# Shaping a nanobody against a KTSC domain

The nanobody covers a face of β-strands and adjoining loops on a KTSC domain-containing protein from Pseudomonadota. This surface includes both ends of the target chain and mixes nonpolar side chains with histidines and charged residues.

Target sequence: MEMNYVDSKSVDQIGYDEETSECHVIFKKSGHYVYSEVIPDVWEQFQNADSKGIFVNEEFKKKAYPCRKL

Starting nanobody: DVQLVESGGGLVQPGGSLRLSCAASGFTSSIDIMGWFRQAPGKEREFIGSILVRSGSTFYAVSEKGRFTISRDNSKNTLYLQMNSLRPEDTAVYYCAALGMGGGPGLHYWGQGTLVTVSS

Backbone model:
């Protein structure tokens, strides 16, 4: 599993599990979210995004990726 | 279904250490993610960190700055939070949480909490 700490206003840490195609996002306020059906290309785009918070909103939330949270 | 019971809270001096435990019982084979939250008086509940049961991978809120460590004993279905260099600001009720596979609202479990007081 690949994991990264990030310097973002809303996101503390991101990770990706290639075996399950799951993207893990740690929000500073909301905690641990898991988005499913994230293909490697989308994960690469997320890693390179200028704003992790905007990317989550525009890609994962607006396109309705399956989501669960702790 | 799943029951979580925290223990290990108490009074500790600033700079001290404390280890919290969270014993899981019931349908524990269905647990996907476990983690720790805390709530100080008058504040919103705050995420501390989490662990994936399958892989053991851990995730932390940056605010903890490496003072807290999450681990899990798979054989005992027990989650731990090791807290070092404690400060008065760490005074809170600490909650264990778990998310069952499938991730729906009915699969989200909470313990009753254990109080940690950091005071000289």
């Amino acid at each position: 599993m690949e994991m990264n700490y990030v310097d973002s206003k809303s996101v503390d840490q991101i990770g990706y599990d290639e075996e399950t195609s799951e993207c893990h996002v740690i929000f500073k306020k909301s905690g641990h979210y898991v988005y499913s059906e994230v293909i490697p290309d989308v994960w690469e785009q997320f890693q390179n995004a200028d704003s992790k918070g905007i990317f989550v909103n525009e890609e994962f939330k607006k396109k309705a990726y399956p989501c669960r949270k702790l | 279904d799943v029951q979580l019971v925290e223990s290990g809270g108490g009074l500790v001096q600033p700079g001290g250490s404390l280890r919290l435990s969270c014993a899981a019982s019931g349908f524990t084979s269905s647990i996907d993610i476990m983690g720790w939250f805390r709530q100080a008086p008058g504040k919103e509940r705050e995420f501390i960190g989490s662990i994936l049961v399958r892989s053991g991978s851990t995730f932390y809120a940056v605010s903890e700055k490496g003072r807290f460590t999450i681990s899990r004993d798979n054989s005992k279905n027990t989650l731990y939070l090791q807290m070092n260099s404690l400060r008065p600001e760490d005074t809170a009720v600490y909650y264990c949480a778990a998310l069952g596979m499938g991730g729906g609202p009915g699969l989200h479990y909470w313990g009753q909490g254990t109080l940690v007081t950091v005071s000289s």

Every structure here is computed, and every binding outcome is inferred from those models rather than measured. Numbering is sequential along each chain, not an antibody scheme.

At the start, binder F47, S50, L52 and F59 cover a patch around target H24, I26 and H32. Binder I33, F37, A97, L99 and H108 surround the target's terminal L70, while binder D32 forms a salt bridge with target R68. Each design is built on, and compared with, the best design so far.

## Design 1

S50F/S57E/L99Y/H108L is predicted to bind far worse than the starting nanobody. Binder S50 originally hydrogen-bonds to target H32, and phenylalanine replaces its hydroxyl with a bulky ring. Positions 99 and 108 also change beside target L70. No reliable complex emerges, so crowding is only a possible explanation.

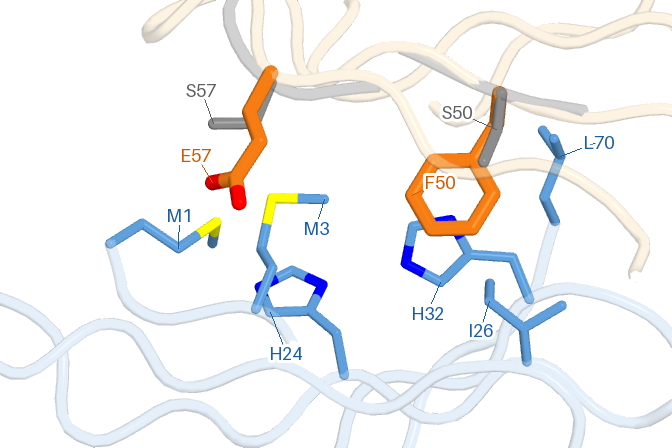
S50F and S57E are overlaid on the earlier pose near target M1, M3 and H32, with old side chains gray, new ones orange and target residues blue. Throughout, dashed lines are the polar contacts of just the one model drawn; some don't hold up in repeat predictions, and the text doesn't count them.

## Design 2

I33L/F59N ranks far worse. Binder F59 spans target M1, M3, Q13, H24, I26 and H32, a patch that small, polar asparagine probably covers poorly. Binder I33, against target H32 and L70, changes shape too. The variant's placement is uncertain, and neither swap can be singled out.

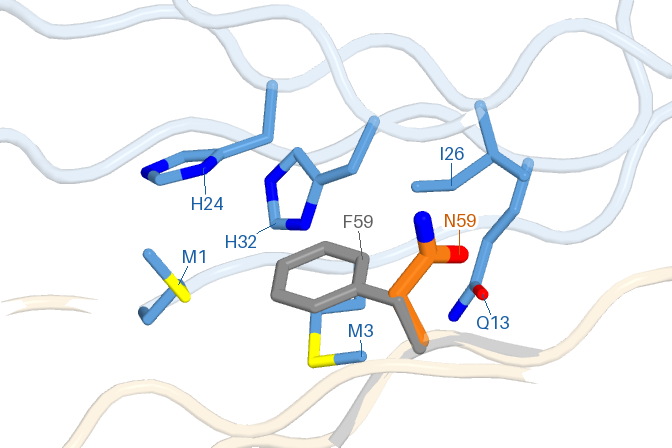
F59N is superposed on the earlier pose among target M3, H24, I26 and H32.

## Design 3

For L99E/G106V, the predicted effect is strongly negative. Binder L99 lies against target R68, K69 and L70, whereas G106 has no lasting contact. Glutamate might seem suited to two basic neighbors, but no convincing arrangement results. The site may need nonpolar packing, or valine may restrict the CDR3 backbone.

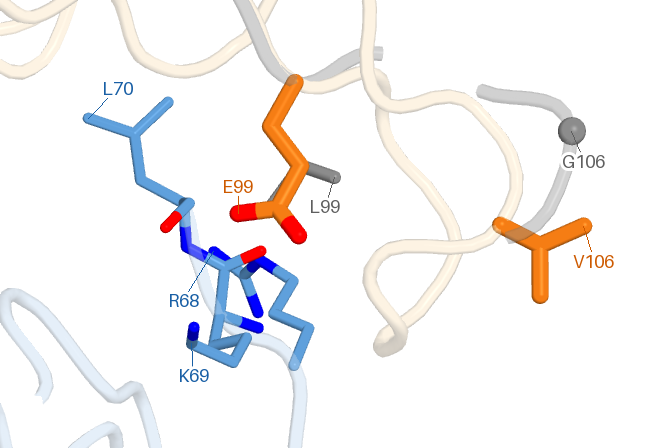
L99E and G106V appear on the earlier pose with target R68, K69 and L70.

## Design 4

I33L/S50A/F59Y/G103N is predicted to destabilize the complex severely. Even conservative swaps alter the chemistry: alanine lacks the hydroxyl that bonds to target H32, and tyrosine adds one to the ring covering target I26. Without a dependable model of the variant, the cause stays unresolved.

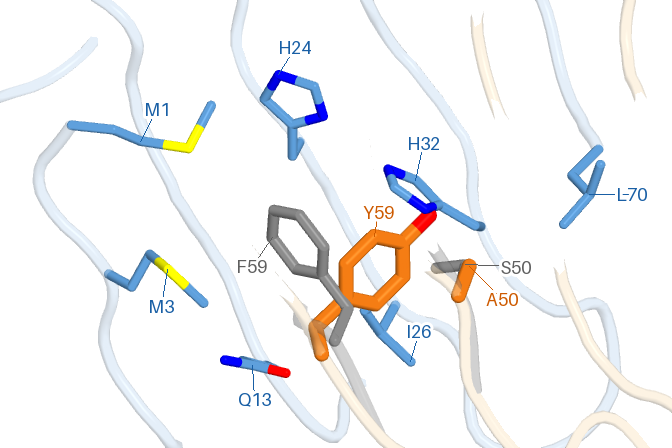
F59Y and S50A are mapped onto the earlier pose beside target H24, I26 and H32.

## Design 5

S50M/R54H/S57D/G103A ranks much worse. Of these binder positions, only S50 has a substantial contact, with target H32. Losing its hydrogen bond to a long methionine is a plausible problem, though the variant cannot be placed reliably. The starting nanobody remains the best design so far.

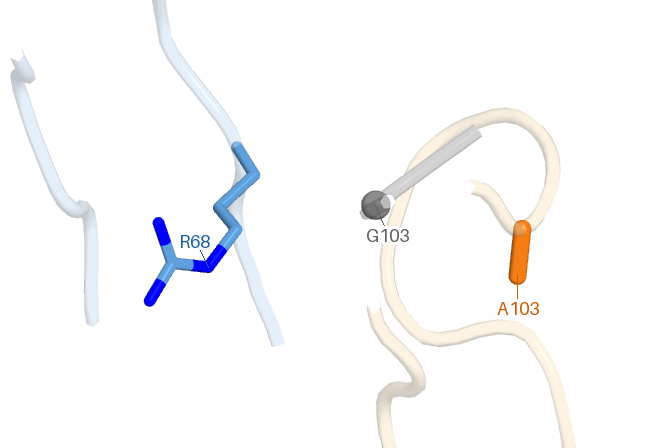
G103A is shown on the earlier pose near target R68.

## Design 6

L52V/S55N is predicted to bind better. Binder L52 rested against target M1 and H24, while the shorter valine only grazes H24 and H32. Binder N55 gains a hydrogen bond to target D17, and neighboring R54 now rests against target E19. CDR2 appears to trade some nonpolar packing for engagement with this acidic patch. Both swaps carry forward.

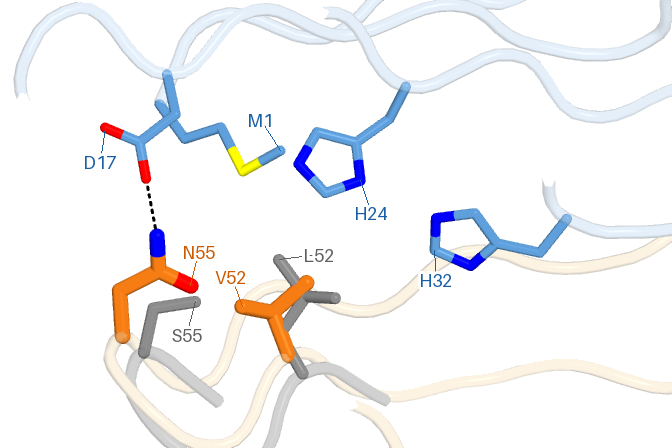
L52V and S55N are shown with target M1, D17, H24 and H32.

## Design 7

F59V/H108N ranks far worse than design 6. Valine keeps contact with target M3 and I26 but gives up the ring's reach to M1, Q13, H24 and H32. Binder position 108 exchanges packing against target L70 for a hydrogen bond to the K69 backbone. That bond apparently cannot repay the lost packing here.

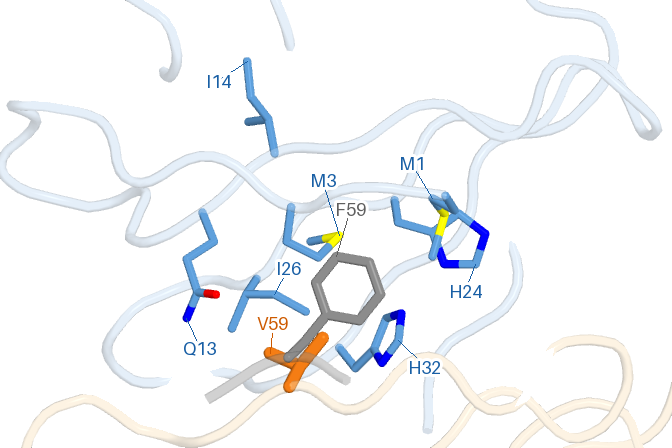
F59V is shown among target M1, M3, Q13, H24, I26 and H32.

## Design 8

The predicted effect of M34V/V52S/S57L/M101Q is strongly negative. Binder S57 sits against target M1 and M3, while the other three positions make only glancing contacts. Leucine might fit poorly at the target's N-terminus, but the variant has no trustworthy placement, and the old contacts explain little.

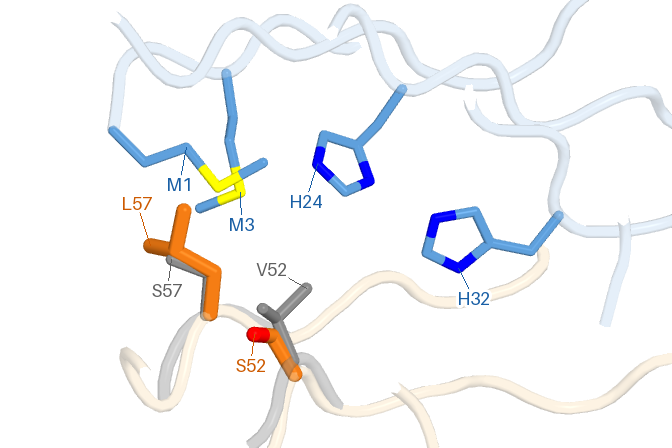
S57L and V52S are overlaid on the earlier pose near target M1, M3, H24 and H32.

## Design 9

With D32R/G35E/R54Y/F59L, the nanobody is predicted to bind much worse. Binder D32 pairs with target R68, and binder R54 with target D17 and E19. The swaps reverse the first charge and remove the second. Poorer charge matching is a reasonable inference, although positions 35 and 59 also change and the binding geometry is unresolved.

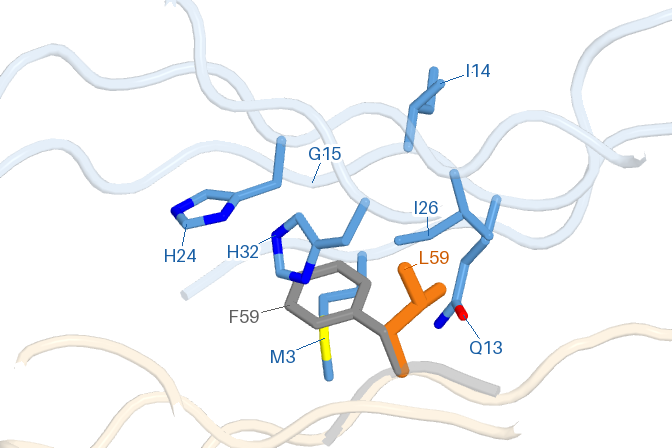
F59L appears on the earlier pose beside target M3, Q13, I26 and H32.

## Design 10

S57W/L99W is predicted to destabilize the complex greatly. Binder W57 keeps target M1 and reaches Y16 and D17, but leaves M3. Binder W99 retains target R68 and K69 while losing L70, and binder F59 loses target M1. The large indole rings seem to disturb more useful packing than they add.

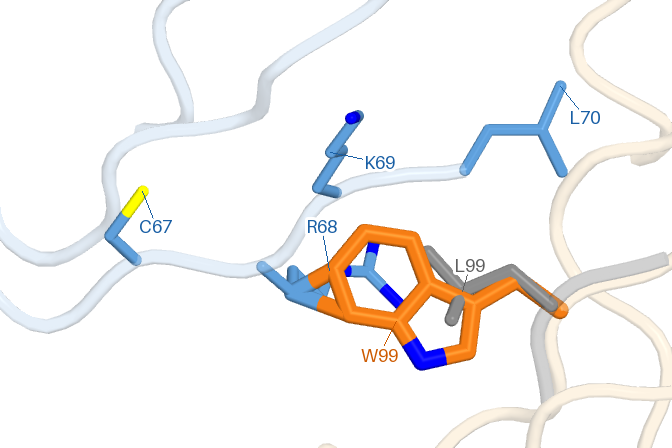
L99W is shown beside target C67, R68, K69 and L70.

## Design 11

R54N/N55H/F59I/L99Y ranks far worse. The swaps remove the binder arginine that bridges to target D17 and E19 and replace the asparagine that bonds to D17. They also reshape side chains facing target I26 and L70. Any of these could contribute, and no credible complex is available to distinguish them.

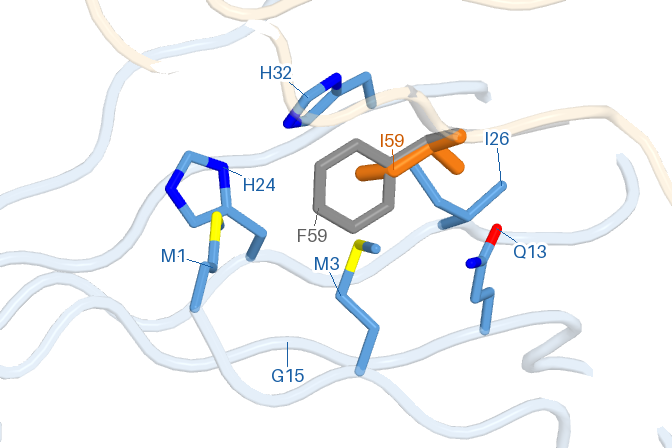
F59I is superposed on the earlier pose near target M3, H24, I26 and H32.

## Design 12

I33Y/G35T/R54H/F59W has a large negative predicted effect. Binder positions 33 and 59 both touch target H32, so enlarging them together may crowd it. Histidine, usually neutral, is also a poor substitute for arginine opposite target D17 and E19. These remain inferences because the nanobody's orientation is uncertain.

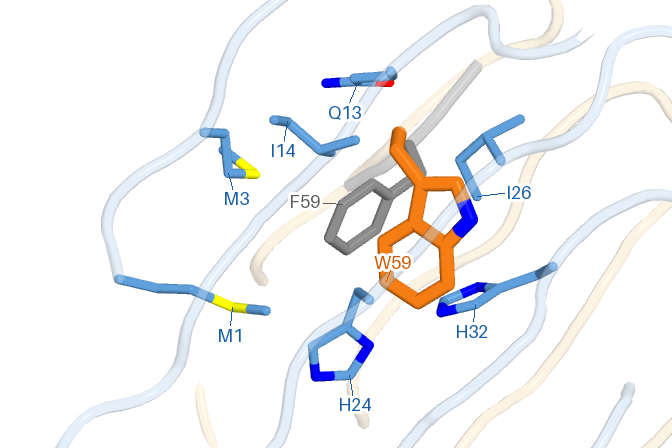
F59W is laid over the earlier pose with target M3, Q13, I26 and H32.

## Design 13

T58N/H108E is predicted to bind worse. Binder position 58 only brushes target M3 and Q13, before and after. Glutamate at 108 merely skims target K69 and L70, forming no salt bridge, and binder I33 also loses its packing against L70. Reduced coverage of that leucine is the likeliest cost.

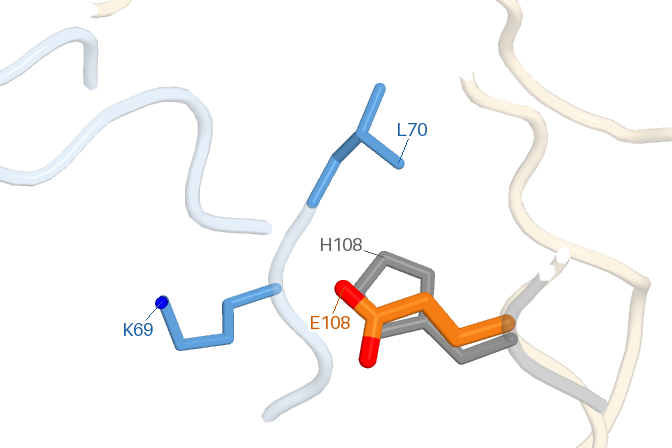
H108E is shown next to target K69 and L70.

## Design 14

D32T/S50T/R54S/L99F ranks much worse, leaving design 6 as the best design so far. Neutral side chains at binder positions 32 and 54 cannot maintain the salt bridges to target R68, D17 and E19. Added bulk near target H32 and L70 may matter too, but the model settles on no clear arrangement.

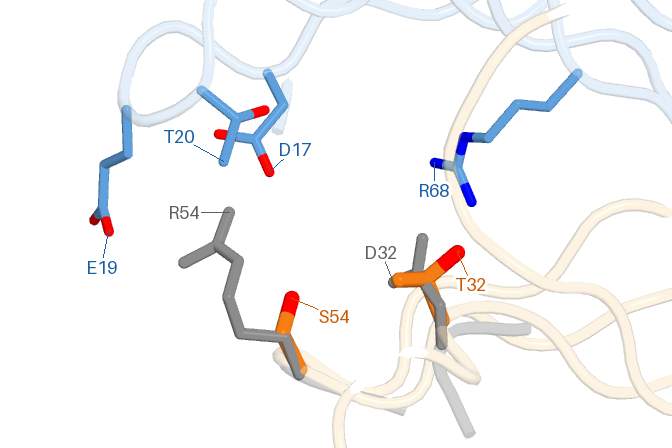
R54S and D32T appear on the earlier pose with target D17, E19, T20 and R68.

## Design 15

S57T/F59V/G102L/H108N is predicted to stabilize the complex. Binder T57 packs against target M1 and hydrogen-bonds to its backbone, while binder L102 adds contact with target R68. V59 and N108 make the same contacts as in design 7, and binder V62 loses its hold on target D12.

F59V/H108N alone ranks far worse on this same background, so S57T and G102L, singly or together, make the difference. Their contacts near the target's two ends probably compensate for the missing ring. All four swaps carry forward.

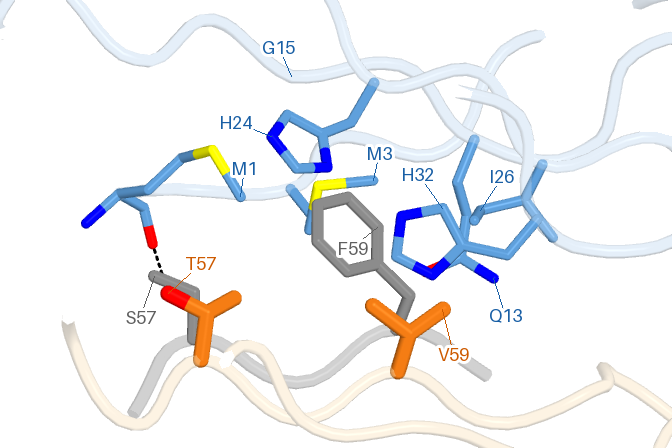
F59V and S57T are shown with target M1, M3, H24, I26 and H32.

## Design 16

I33S/S50H/T57F/L99M is predicted to bind far worse than design 15. Beside target H32, binder I33 loses its nonpolar bulk and little S50 becomes a ring. Phenylalanine at 57 also lacks a hydroxyl to offer the target M1 backbone. No reliable complex shows which change matters most.

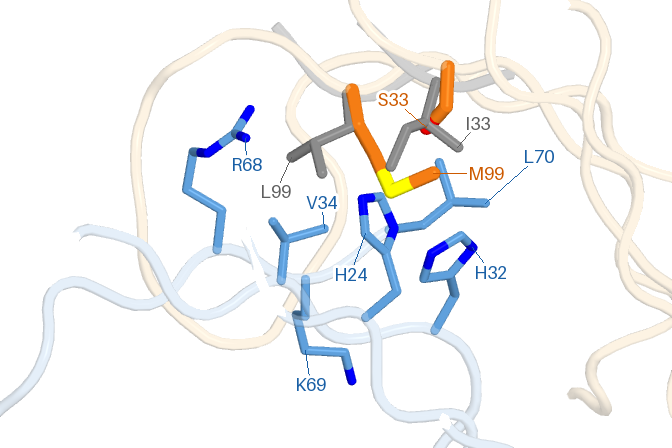
L99M and I33S are overlaid on the earlier pose near target H32, R68, K69 and L70.

## Design 17

For G35V/R54Y, the predicted effect is sharply negative. Tyrosine cannot reproduce binder R54's salt bridges to target D17 and E19. Valine adds a branched side chain where binder G35 just reaches target L70. Lost attraction or crowding could each explain why the variant finds no well-defined position.

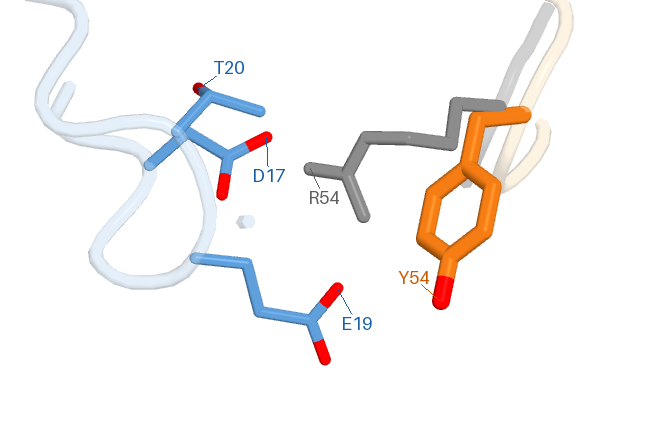
R54Y is mapped onto the earlier pose beside target D17, E19 and T20.

## Design 18

R54P/N55R/A98G/G100R ranks far worse. Binder P54 makes no lasting contact, but R55 takes over the salt bridges to target D17 and E19. In CDR3, target R68 loses both its hydrogen bond to the G100 backbone and its packing with L102. Binder V52 gains contact with target M1 and H24. The losses at R68, or altered loop shapes, may outweigh what is preserved.

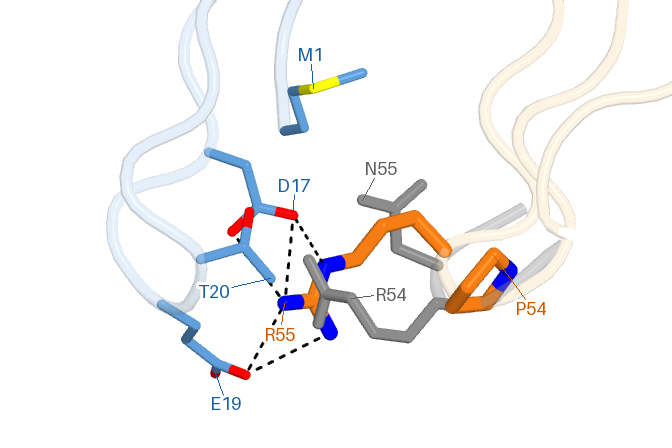
N55R and R54P are shown with target M1, D17, E19 and T20.

## Design 19

L99V/L102R/P105I/G106A is predicted to bind better. Binder V99 keeps target K69 and L70 but releases R68, which now lies against binder A106 and M101. Binder R102 and I105 have no persistent target contact. The G100 backbone bond to target R68 disappears, as does a close approach between binder D32 and the like-charged target E22. Repacking and reduced repulsion may both help, though no swap is isolated. All four are kept.

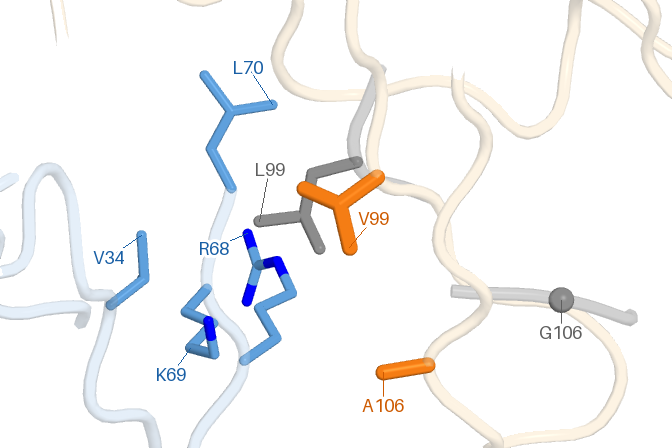
L99V and G106A are shown near target V34, R68, K69 and L70.

## What this target wants from a binder

Design 19 is the best overall and ranks far better than the start, with a confidently predicted interface. It carries L52V/S55N/S57T/F59V/L99V/G102R/P105I/G106A/H108N.

Final nanobody: DVQLVESGGGLVQPGGSLRLSCAASGFTSSIDIMGWFRQAPGKEREFIGSIVVRNGTTVYAVSEKGRFTISRDNSKNTLYLQMNSLRPEDTAVYYCAAVGMRGGIALNYWGQGTLVTVSS

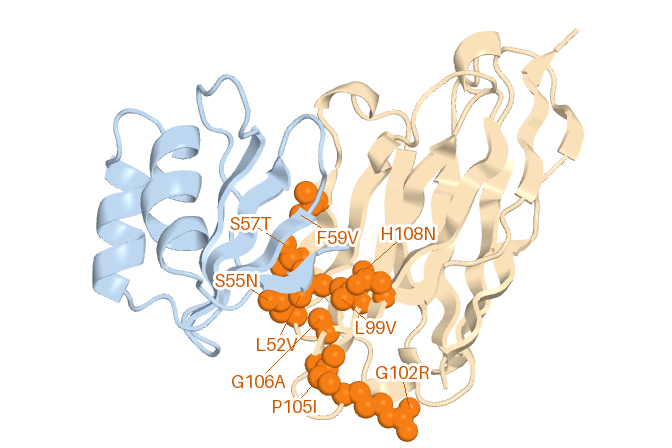
The final complex shows the target in pale blue, the binder in pale orange and side chains that differ from the start as orange spheres.

The predictions favor a nonpolar center, with binder I33, F37, A97 and a compact aliphatic residue at 99 around target L70. Binder F47 and V59 cover target I26, V52 meets target H24, and M101 and A106 lie against target R68. Valine at 59 is favored only with accompanying swaps.

Around this center, they favor complementary charges: an acid at binder 32 for target R68, and arginine at 54 for target D17 and E19. Small polar side chains supply hydrogen bonds, from binder S50 to target H32 and from binder T57 and N108 to the target backbone at M1 and K69.

The models disfavor designs that remove those salt bridges, replace binder S50, enlarge G35, or put aromatic rings at 57 or 99. Because those swaps always arrive with others, each caution reflects a pattern across designs rather than an isolated effect.